# Tuning a minibinder against a thioredoxin domain-containing protein

The target, a thioredoxin domain-containing protein: MPFMCNHMAAEPARAEVDAQASWLLLEFGAPWCGHCQAAQPTLQAFVDAHDLPHWKIEDGKGKPLGRSFQVKLWPTVILLRDGKEVARVVRPVDAADLATLRSAMPD

The starting 66-residue minibinder: DEDDDLPVTDDDIDWAFTFARQAPEALRNMGRQIGSSAELIRDFERDLRQMMLVLAEYERRLAAAQ

Computed backbone of the complex, before any changes:
Amino acid sequence: MPFMCNHMAAEPARAEVDAQASWLLLEFGAPWCGHCQAAQPTLQAFVDAHDLPHWKIEDGKGKPLGRSFQVKLWPTVILLRDGKEVARVVRPVDAADLATLRSAMPD
Amino acid sequence: DEDDDLPVTDDDIDWAFTFARQAPEALRNMGRQIGSSAELIRDFERDLRQMMLVLAEYERRLAAAQ
């Protein structure tokens, strides 16, 4: 799955997220968010290196998914395995900041 | 602006505080950029307007609870 440069047009339901098999990387943010923009090269490298499905989700009014994951800052990046959160990172800027995610994945 | 008519939920209030935590820094960053795209500014303005509507409803709830 390719890295998403743009936020998804429609937010998936929590049930759709929970039903995903294998790995999924969720990225919550906003188009104007500078920390989100700064994280993109590092996230793209991680997604590409692990061939991860990547869902880029705009957090906003009427959009409950980020609330259900208790997102408090943008970007918040959450690694899921079989629909269950295994790790998260907030405002990563380089590969070292993704160590928690990398440690949760097999070699 | 059709999102202006959607009912405000407790989740929306939580989102408004999430936005408010980050909005001053975002505004300063955009103010320093020459040629910030109209699309980025429009998206920020949309979220700011939604936050203002959510907080107005929250204020109404607080007043009604007294």

The target site consists mostly of loops, with nonpolar surface at Pro31, Trp32, Leu73 and Trp74 and charges including Glu58, Lys61, Arg67 and Lys72. All structures and outcomes here are computed, and none has been checked by experiment.

Each step makes swaps in the parent, the best binder so far, and they carry forward only if the variant replaces it.

## p.Asp14Asn and p.Arg21Leu

What does removing two charges from helix 1 do for a starting binder that cannot be reliably placed on the target? Predicted binding is essentially unchanged. Placement remains uncertain, and the parent stays.

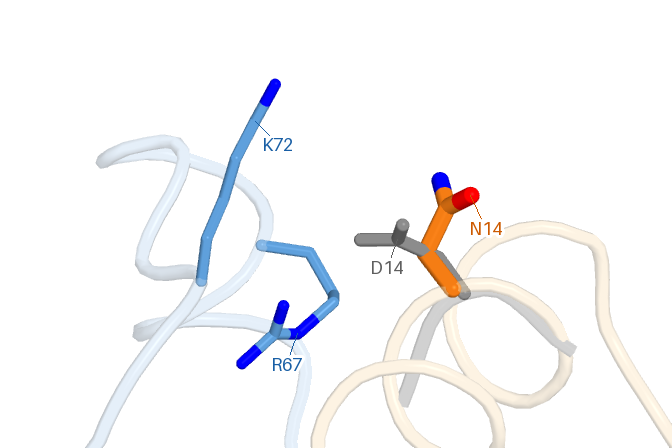
Binder p.Asp14Asn, with the old side chain gray, the new one orange, and target Arg67 and Lys72 blue. Dashes in these pictures mark polar contacts in a single prediction; the text follows the consensus of the predictions, so the two can differ.

## p.Glu45Arg and p.Met51Ser

What if helix 2 of this unplaced binder reverses a charge and trades methionine for serine? Predicted affinity increases greatly, and the variant becomes the parent. It adopts a defined pose, yet neither new residue steadily touches the target, so contacts do not explain the gain.

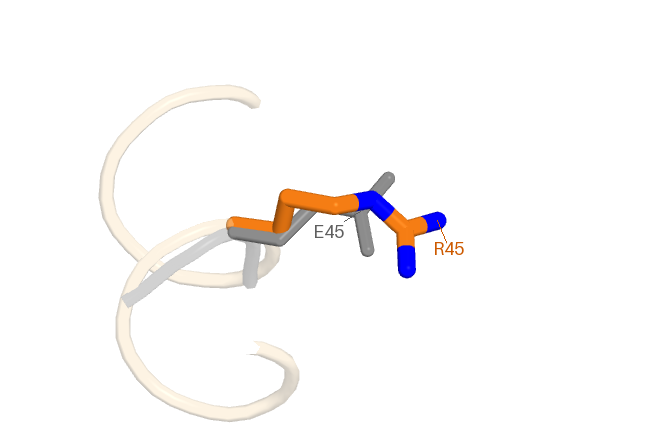
Binder p.Glu45Arg, with no target residue near enough to draw.

## p.Asp12Tyr and p.Phe44Val

Binder Asp12 salt-bridges target Lys61 and hydrogen-bonds to the Gly62 backbone, while binder Phe44 rests against target Trp32. Can tyrosine and valine substitute? Predicted affinity is far lower, with no reliable pose. Losing both a charge pair and aromatic packing is a plausible cause.

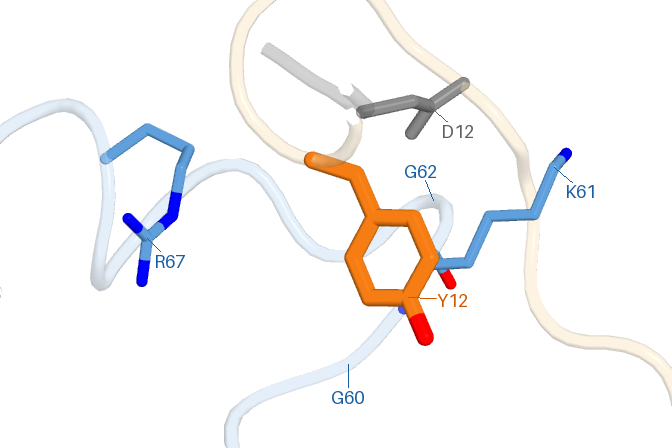
Binder p.Asp12Tyr, overlaid on the parent's pose, with target Lys61 and Gly62.

## p.Arg21Glu and p.Gln22Lys

In helix 1, Arg21 hydrogen-bonds to the target's Lys72 backbone, and Gln22 to the target's Trp74 backbone and Arg91. How do new charges fare? They are expected to hurt badly. Placement becomes uncertain, perhaps because these bonds are disrupted and the new lysine repels target Arg91.

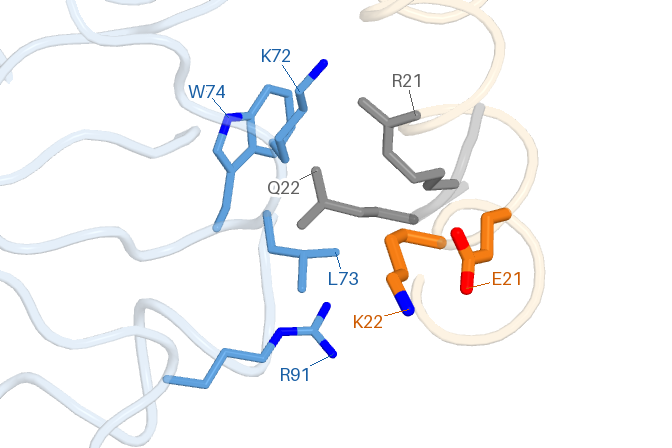
Binder p.Arg21Glu and p.Gln22Lys with target Lys72, Leu73, Trp74 and Arg91.

## p.Asp14Pro and p.Trp15Tyr

Binder Asp14 pairs with target Arg67 and Lys72, and binder Trp15 lies against target residues 59–61, Arg67 and Trp74. What do proline and tyrosine bring? Predicted binding is reduced. Tyrosine keeps the same neighbours, but binder positions 12 and 14 lose their salt bridges, and proline may strain helix 1.

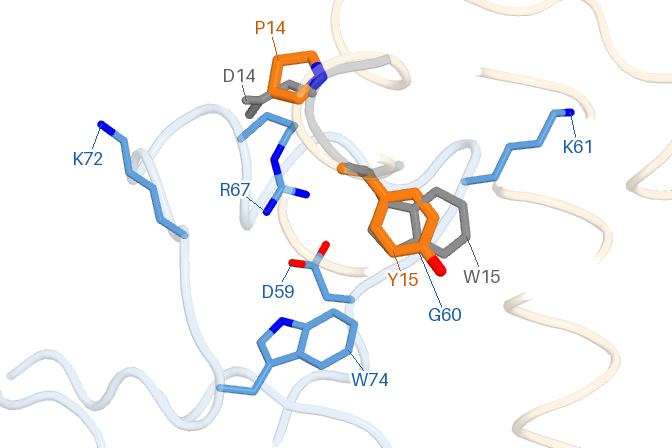
Binder p.Asp14Pro and p.Trp15Tyr with target Lys61, Arg67, Lys72 and Trp74.

## p.Arg46His and p.Val54Glu

Can helix 2 exchange Arg46, which salt-bridges target Glu58, and Val54, which touches target Lys61? Predicted affinity decreases sharply. No dependable pose remains, possibly because histidine is too short and too rarely charged to keep the bridge.

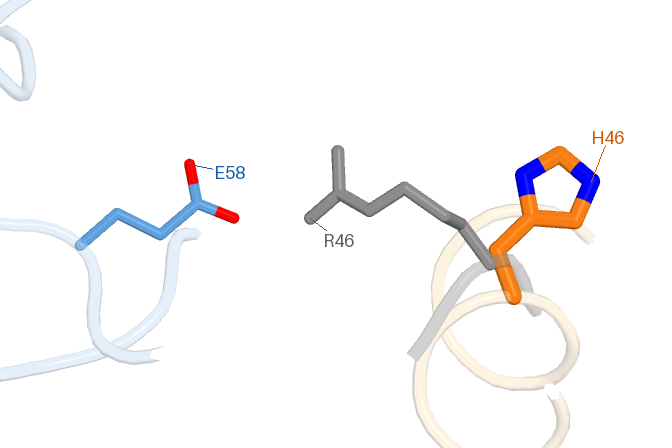
Binder p.Arg46His, overlaid on the parent's pose, with target Glu58.

## p.Asp12Ser, p.Asp43Glu, p.Arg46Leu and p.Val54Ala

Binder Asp12 and Val54 contact target Lys61, while binder Asp43 and Arg46 meet target Pro31 and Glu58, respectively. What follows from changing all four? Predicted binding is greatly reduced, and the pose is unresolved. Removing two salt bridges may be responsible, though no swap is isolated.

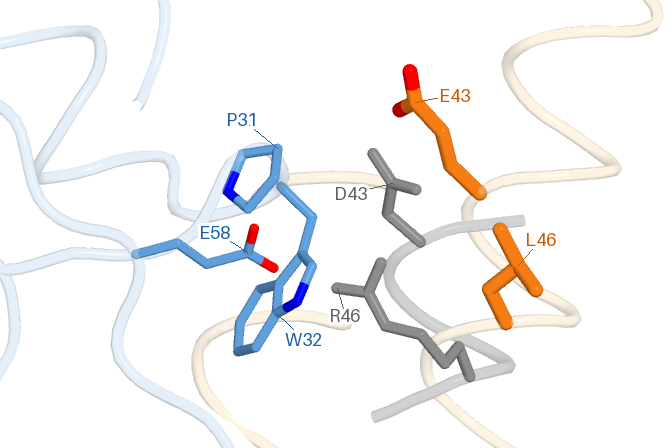
Binder p.Asp43Glu and p.Arg46Leu, overlaid on the parent's pose, with target Pro31, Trp32 and Glu58.

## p.Asp3Glu, p.Asp5Glu, p.Thr18Ser and p.Asp43Lys

In the binder's opening loop, the Asp3 backbone bonds to target Lys61 and Asp5 has no steady partner. Binder Thr18 contacts target Arg67, Lys72 and Trp74, and binder Asp43 touches target Pro31. What do three conservative swaps and a charge reversal do? They are predicted to diminish binding. Ser18 bonds to the target's Lys72 backbone, but binder Arg21 stops doing so, and threonine's packing and Arg67 bond vanish. These losses may outweigh new packing elsewhere.

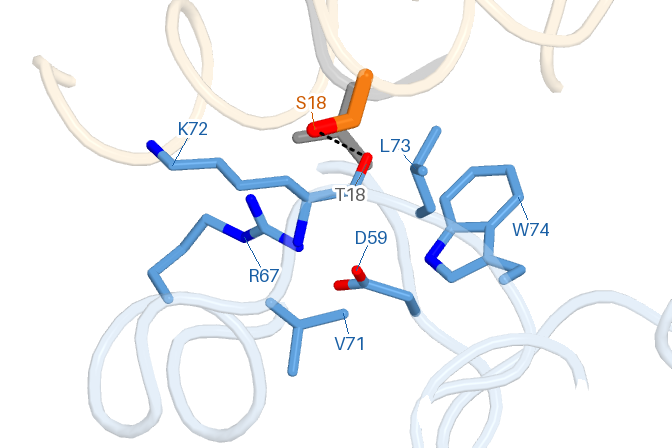
Binder p.Thr18Ser with target Arg67, Lys72 and Trp74.

## p.Glu25Thr and p.Phe44Met

Binder Glu25 hydrogen-bonds to target His35, and binder Phe44 meets target Trp32. Will threonine and methionine serve? Predicted affinity is much lower, without a trustworthy pose. Threonine may not reach its partner, and flexible methionine may replace a flat ring poorly.

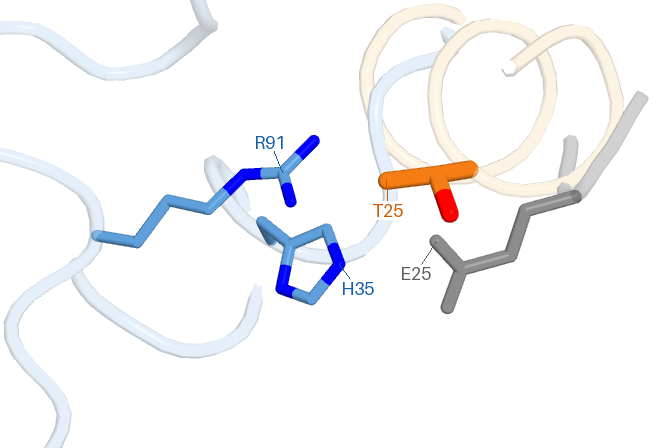
Binder p.Glu25Thr, overlaid on the parent's pose, with target His35 and Arg91.

## p.Asp14Glu and p.Gln33Gly

Binder Asp14 bridges target Arg67 and Lys72, while Gln33, between the binder's helices, has no lasting target contact. What about a longer acid and a glycine? Predicted binding is improved, giving a new parent. Glu14 keeps only the Lys72 salt bridge, and binder Leu40 gains contact with target Pro31 as several other contacts lapse. Contacts offer no clear explanation, though glycine may ease the turn.

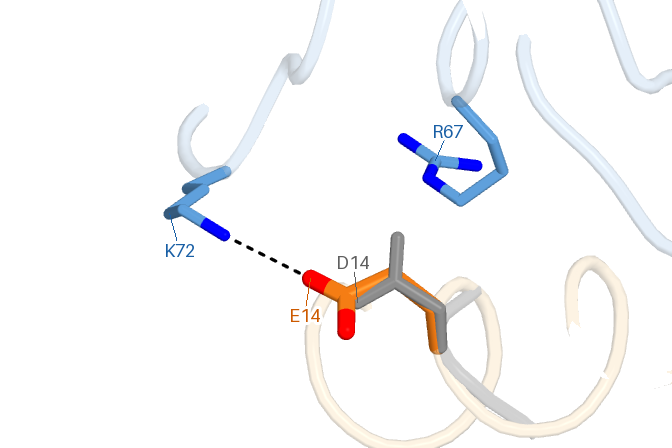
Binder p.Asp14Glu with target Arg67 and Lys72.

## p.Glu14Asp and p.Leu40Ile

Does it matter if binder Glu14, paired with target Lys72, reverts while binder Leu40, against target Pro31, becomes isoleucine? Predicted affinity is about the same, so the parent stays. Ile40 meets target Trp32, and salt bridges to target Arg67 and Lys61 return, suggesting that extra bridges need not add strength.

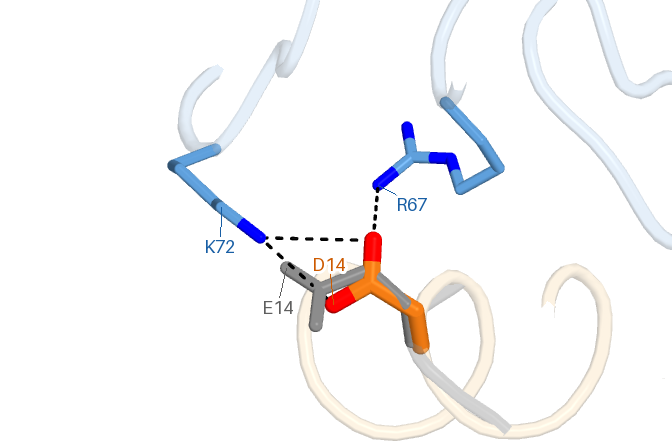
Binder p.Glu14Asp with target Arg67 and Lys72.

## p.Asp12Gln and p.Thr18Val

Binder Asp12 bonds to the target's Gly62 backbone, and binder Thr18 nestles against target Lys72 and Trp74. How do glutamine and valine compare? Predicted affinity decreases. Valine keeps threonine's packing, but the Gly62 bond disappears and binder Trp15 leaves target Trp74, either of which could account for the drop.

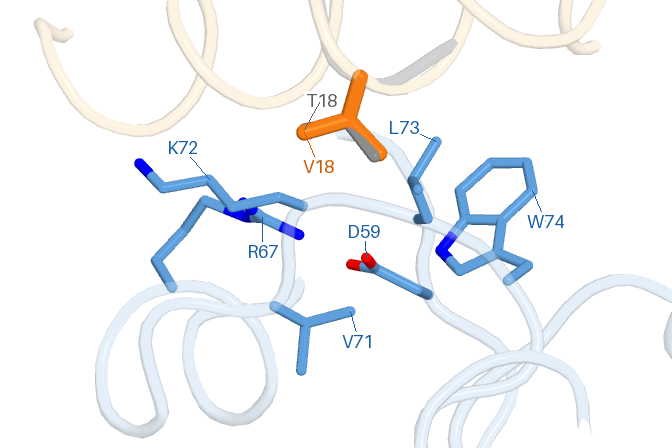
Binder p.Thr18Val with target Lys72 and Trp74.

## p.Glu14Asp, p.Leu40Val, p.Arg45Glu and p.Ser51Met

Binder Glu14 touches target Arg67 and Lys72, binder Leu40 touches target Pro31, and binder Arg45 and Ser51 lack steady partners. What comes of three reversions plus a valine? The set is expected to hurt. Asp14 pairs with target Arg67 and Val40 meets target Trp32. Similar swaps at 14 and 40 are neutral together, so suspicion falls on indirect effects at 45 and 51.

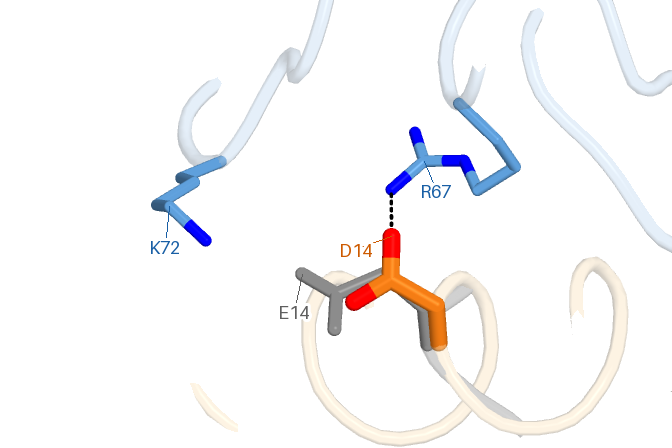
Binder p.Glu14Asp beside target Arg67 and Lys72.

## p.Leu40Gly and p.Asp47Val

On helix 2, Leu40 contacts target Pro31, and Asp47 hydrogen-bonds to target Trp32 near the like-charged target Glu58. What do glycine and valine change? Predicted affinity is far lower. Both merely graze Trp32, so lost packing and hydrogen bonding probably outweigh any relief from repulsion.

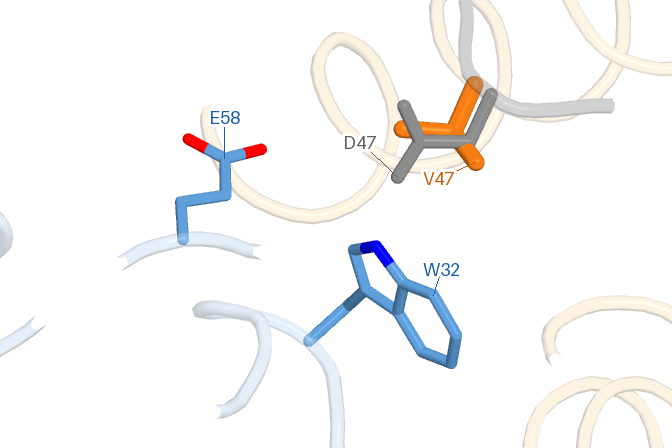
Binder p.Asp47Val with target Trp32 and Glu58.

## p.Met30Phe and p.Phe44Val

Binder Met30 brushes target Trp32, while binder Phe44 sits against it. Can the aromatic ring move from helix 2 to helix 1? The move is predicted to diminish binding severely. No clear pose emerges, suggesting that a ring at 30 cannot stand in for one at 44.

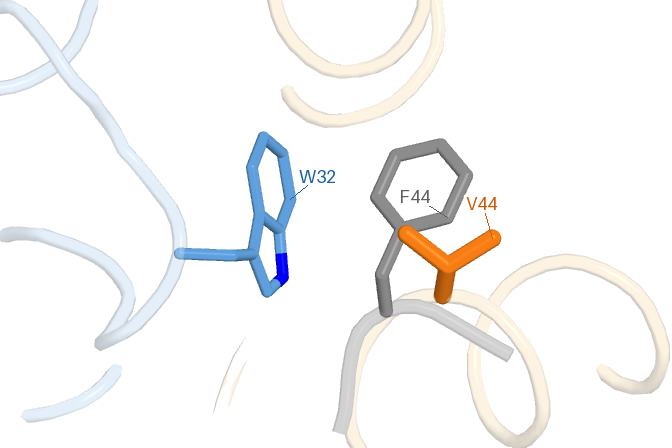
Binder p.Phe44Val, overlaid on the parent's pose, with target Trp32.

## p.Thr18Asn, p.Leu40Asp, p.Val54Ala and p.Glu59Arg

Binder Thr18 lies against target Lys72 and Trp74, binder Leu40 and Val54 touch target Pro31 and Lys61, respectively, and binder Glu59 has no stable contact. How does replacing them play out? Predicted affinity is higher, and this becomes the parent. Asn18 hydrogen-bonds to the target's Val71 backbone, and Asp40 meets target Trp32 and bonds to Gln37. Binder Gln22 and Gly35 gain hydrogen bonds too, while Ala54 and Arg59 make no steady contact. The new bonds may together explain the gain.

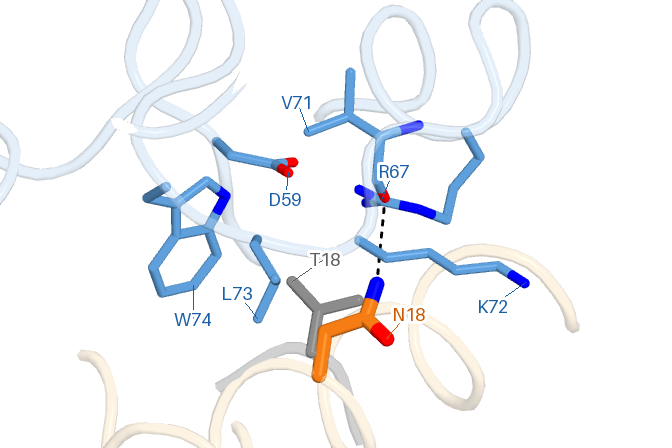
Binder p.Thr18Asn with target Val71, Lys72 and Trp74.

## p.Asn18Ile and p.Asp47Tyr

Binder Asn18 and Asp47 hydrogen-bond to target Val71 and Trp32, respectively. Would more hydrophobic residues suit? Predicted binding is reduced. Ile18 touches target Lys72 and Trp74, and Tyr47 packs broadly and bonds to target Glu58. That apparently fails to repay the loss of both original bonds and of contacts elsewhere.

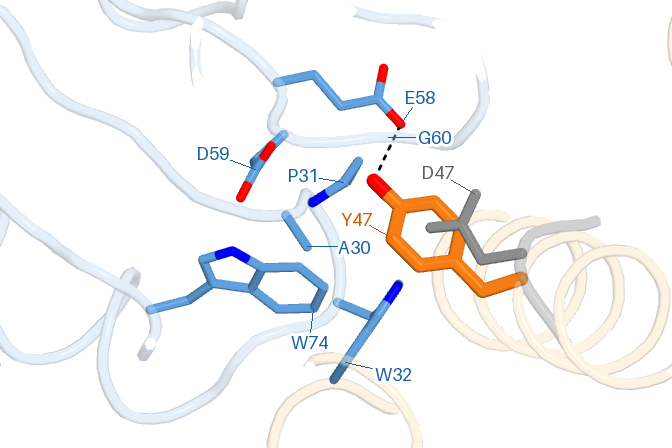
Binder p.Asp47Tyr with target Ala30, Trp32, Glu58, Gly60 and Trp74.

## p.Glu14Asp, p.Glu25Val, p.Asp43Ser and p.Asp47Glu

These four binder acids contact target Arg67, His35, Pro31 and Trp32, in that order. What if two change length and two lose their charge? Predicted affinity decreases steeply, leaving placement uncertain. Valine's side chain cannot hydrogen-bond to target His35, which may contribute, but the effects cannot be separated.

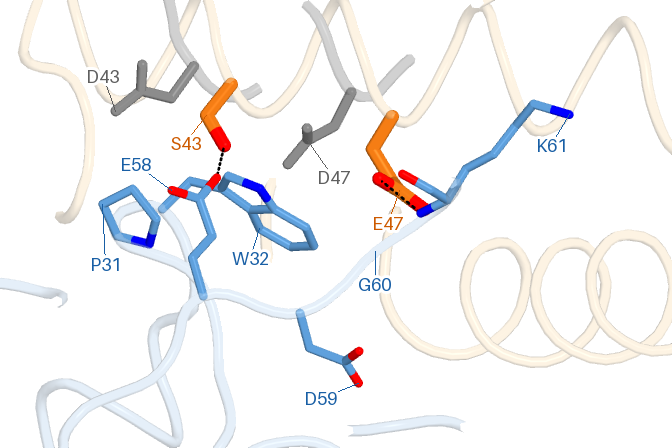
Binder p.Asp43Ser and p.Asp47Glu with target Pro31, Trp32 and Glu58.

## What this target wants from a binder

The best design carries p.Asp14Glu, p.Thr18Asn, p.Gln33Gly, p.Leu40Asp, p.Glu45Arg, p.Met51Ser, p.Val54Ala and p.Glu59Arg. Its interface is confidently modelled, and its predicted affinity is far higher than the starting binder's.

Its sequence: DEDDDLPVTDDDIEWAFNFARQAPEALRNMGRGIGSSAEDIRDFRRDLRQSMLALAEYRRRLAAAQ

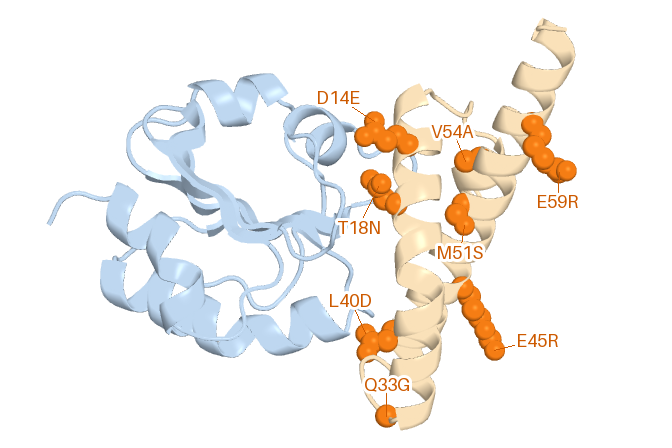
The final complex, with the target pale blue, the binder pale orange and side chains that differ from the start as orange spheres.

The predictions favor aromatic binder residues against the target's tryptophans: Trp15 on Trp74, Phe44 on Trp32, and the untested Phe19 on both. Around them, they favor polar side chains of suitable reach. Binder Asp12, Asn18 and Gln22 bond to the target backbone, while binder Glu25, Asp40, Arg46 and Asp47 pair with target His35, Gln37, Glu58 and Trp32, respectively. They also favor keeping binder Gly33, Arg45 and Ser51, despite their lack of steady contacts.

They disfavor variants that remove the binder's ring at 44, acid at 12 or arginine at 46, put proline at 14 or new charges at 21 and 22, or trade hydrogen bonds for hydrophobic packing at 18 and 47. Because every step combines swaps, each single-position preference remains an inference.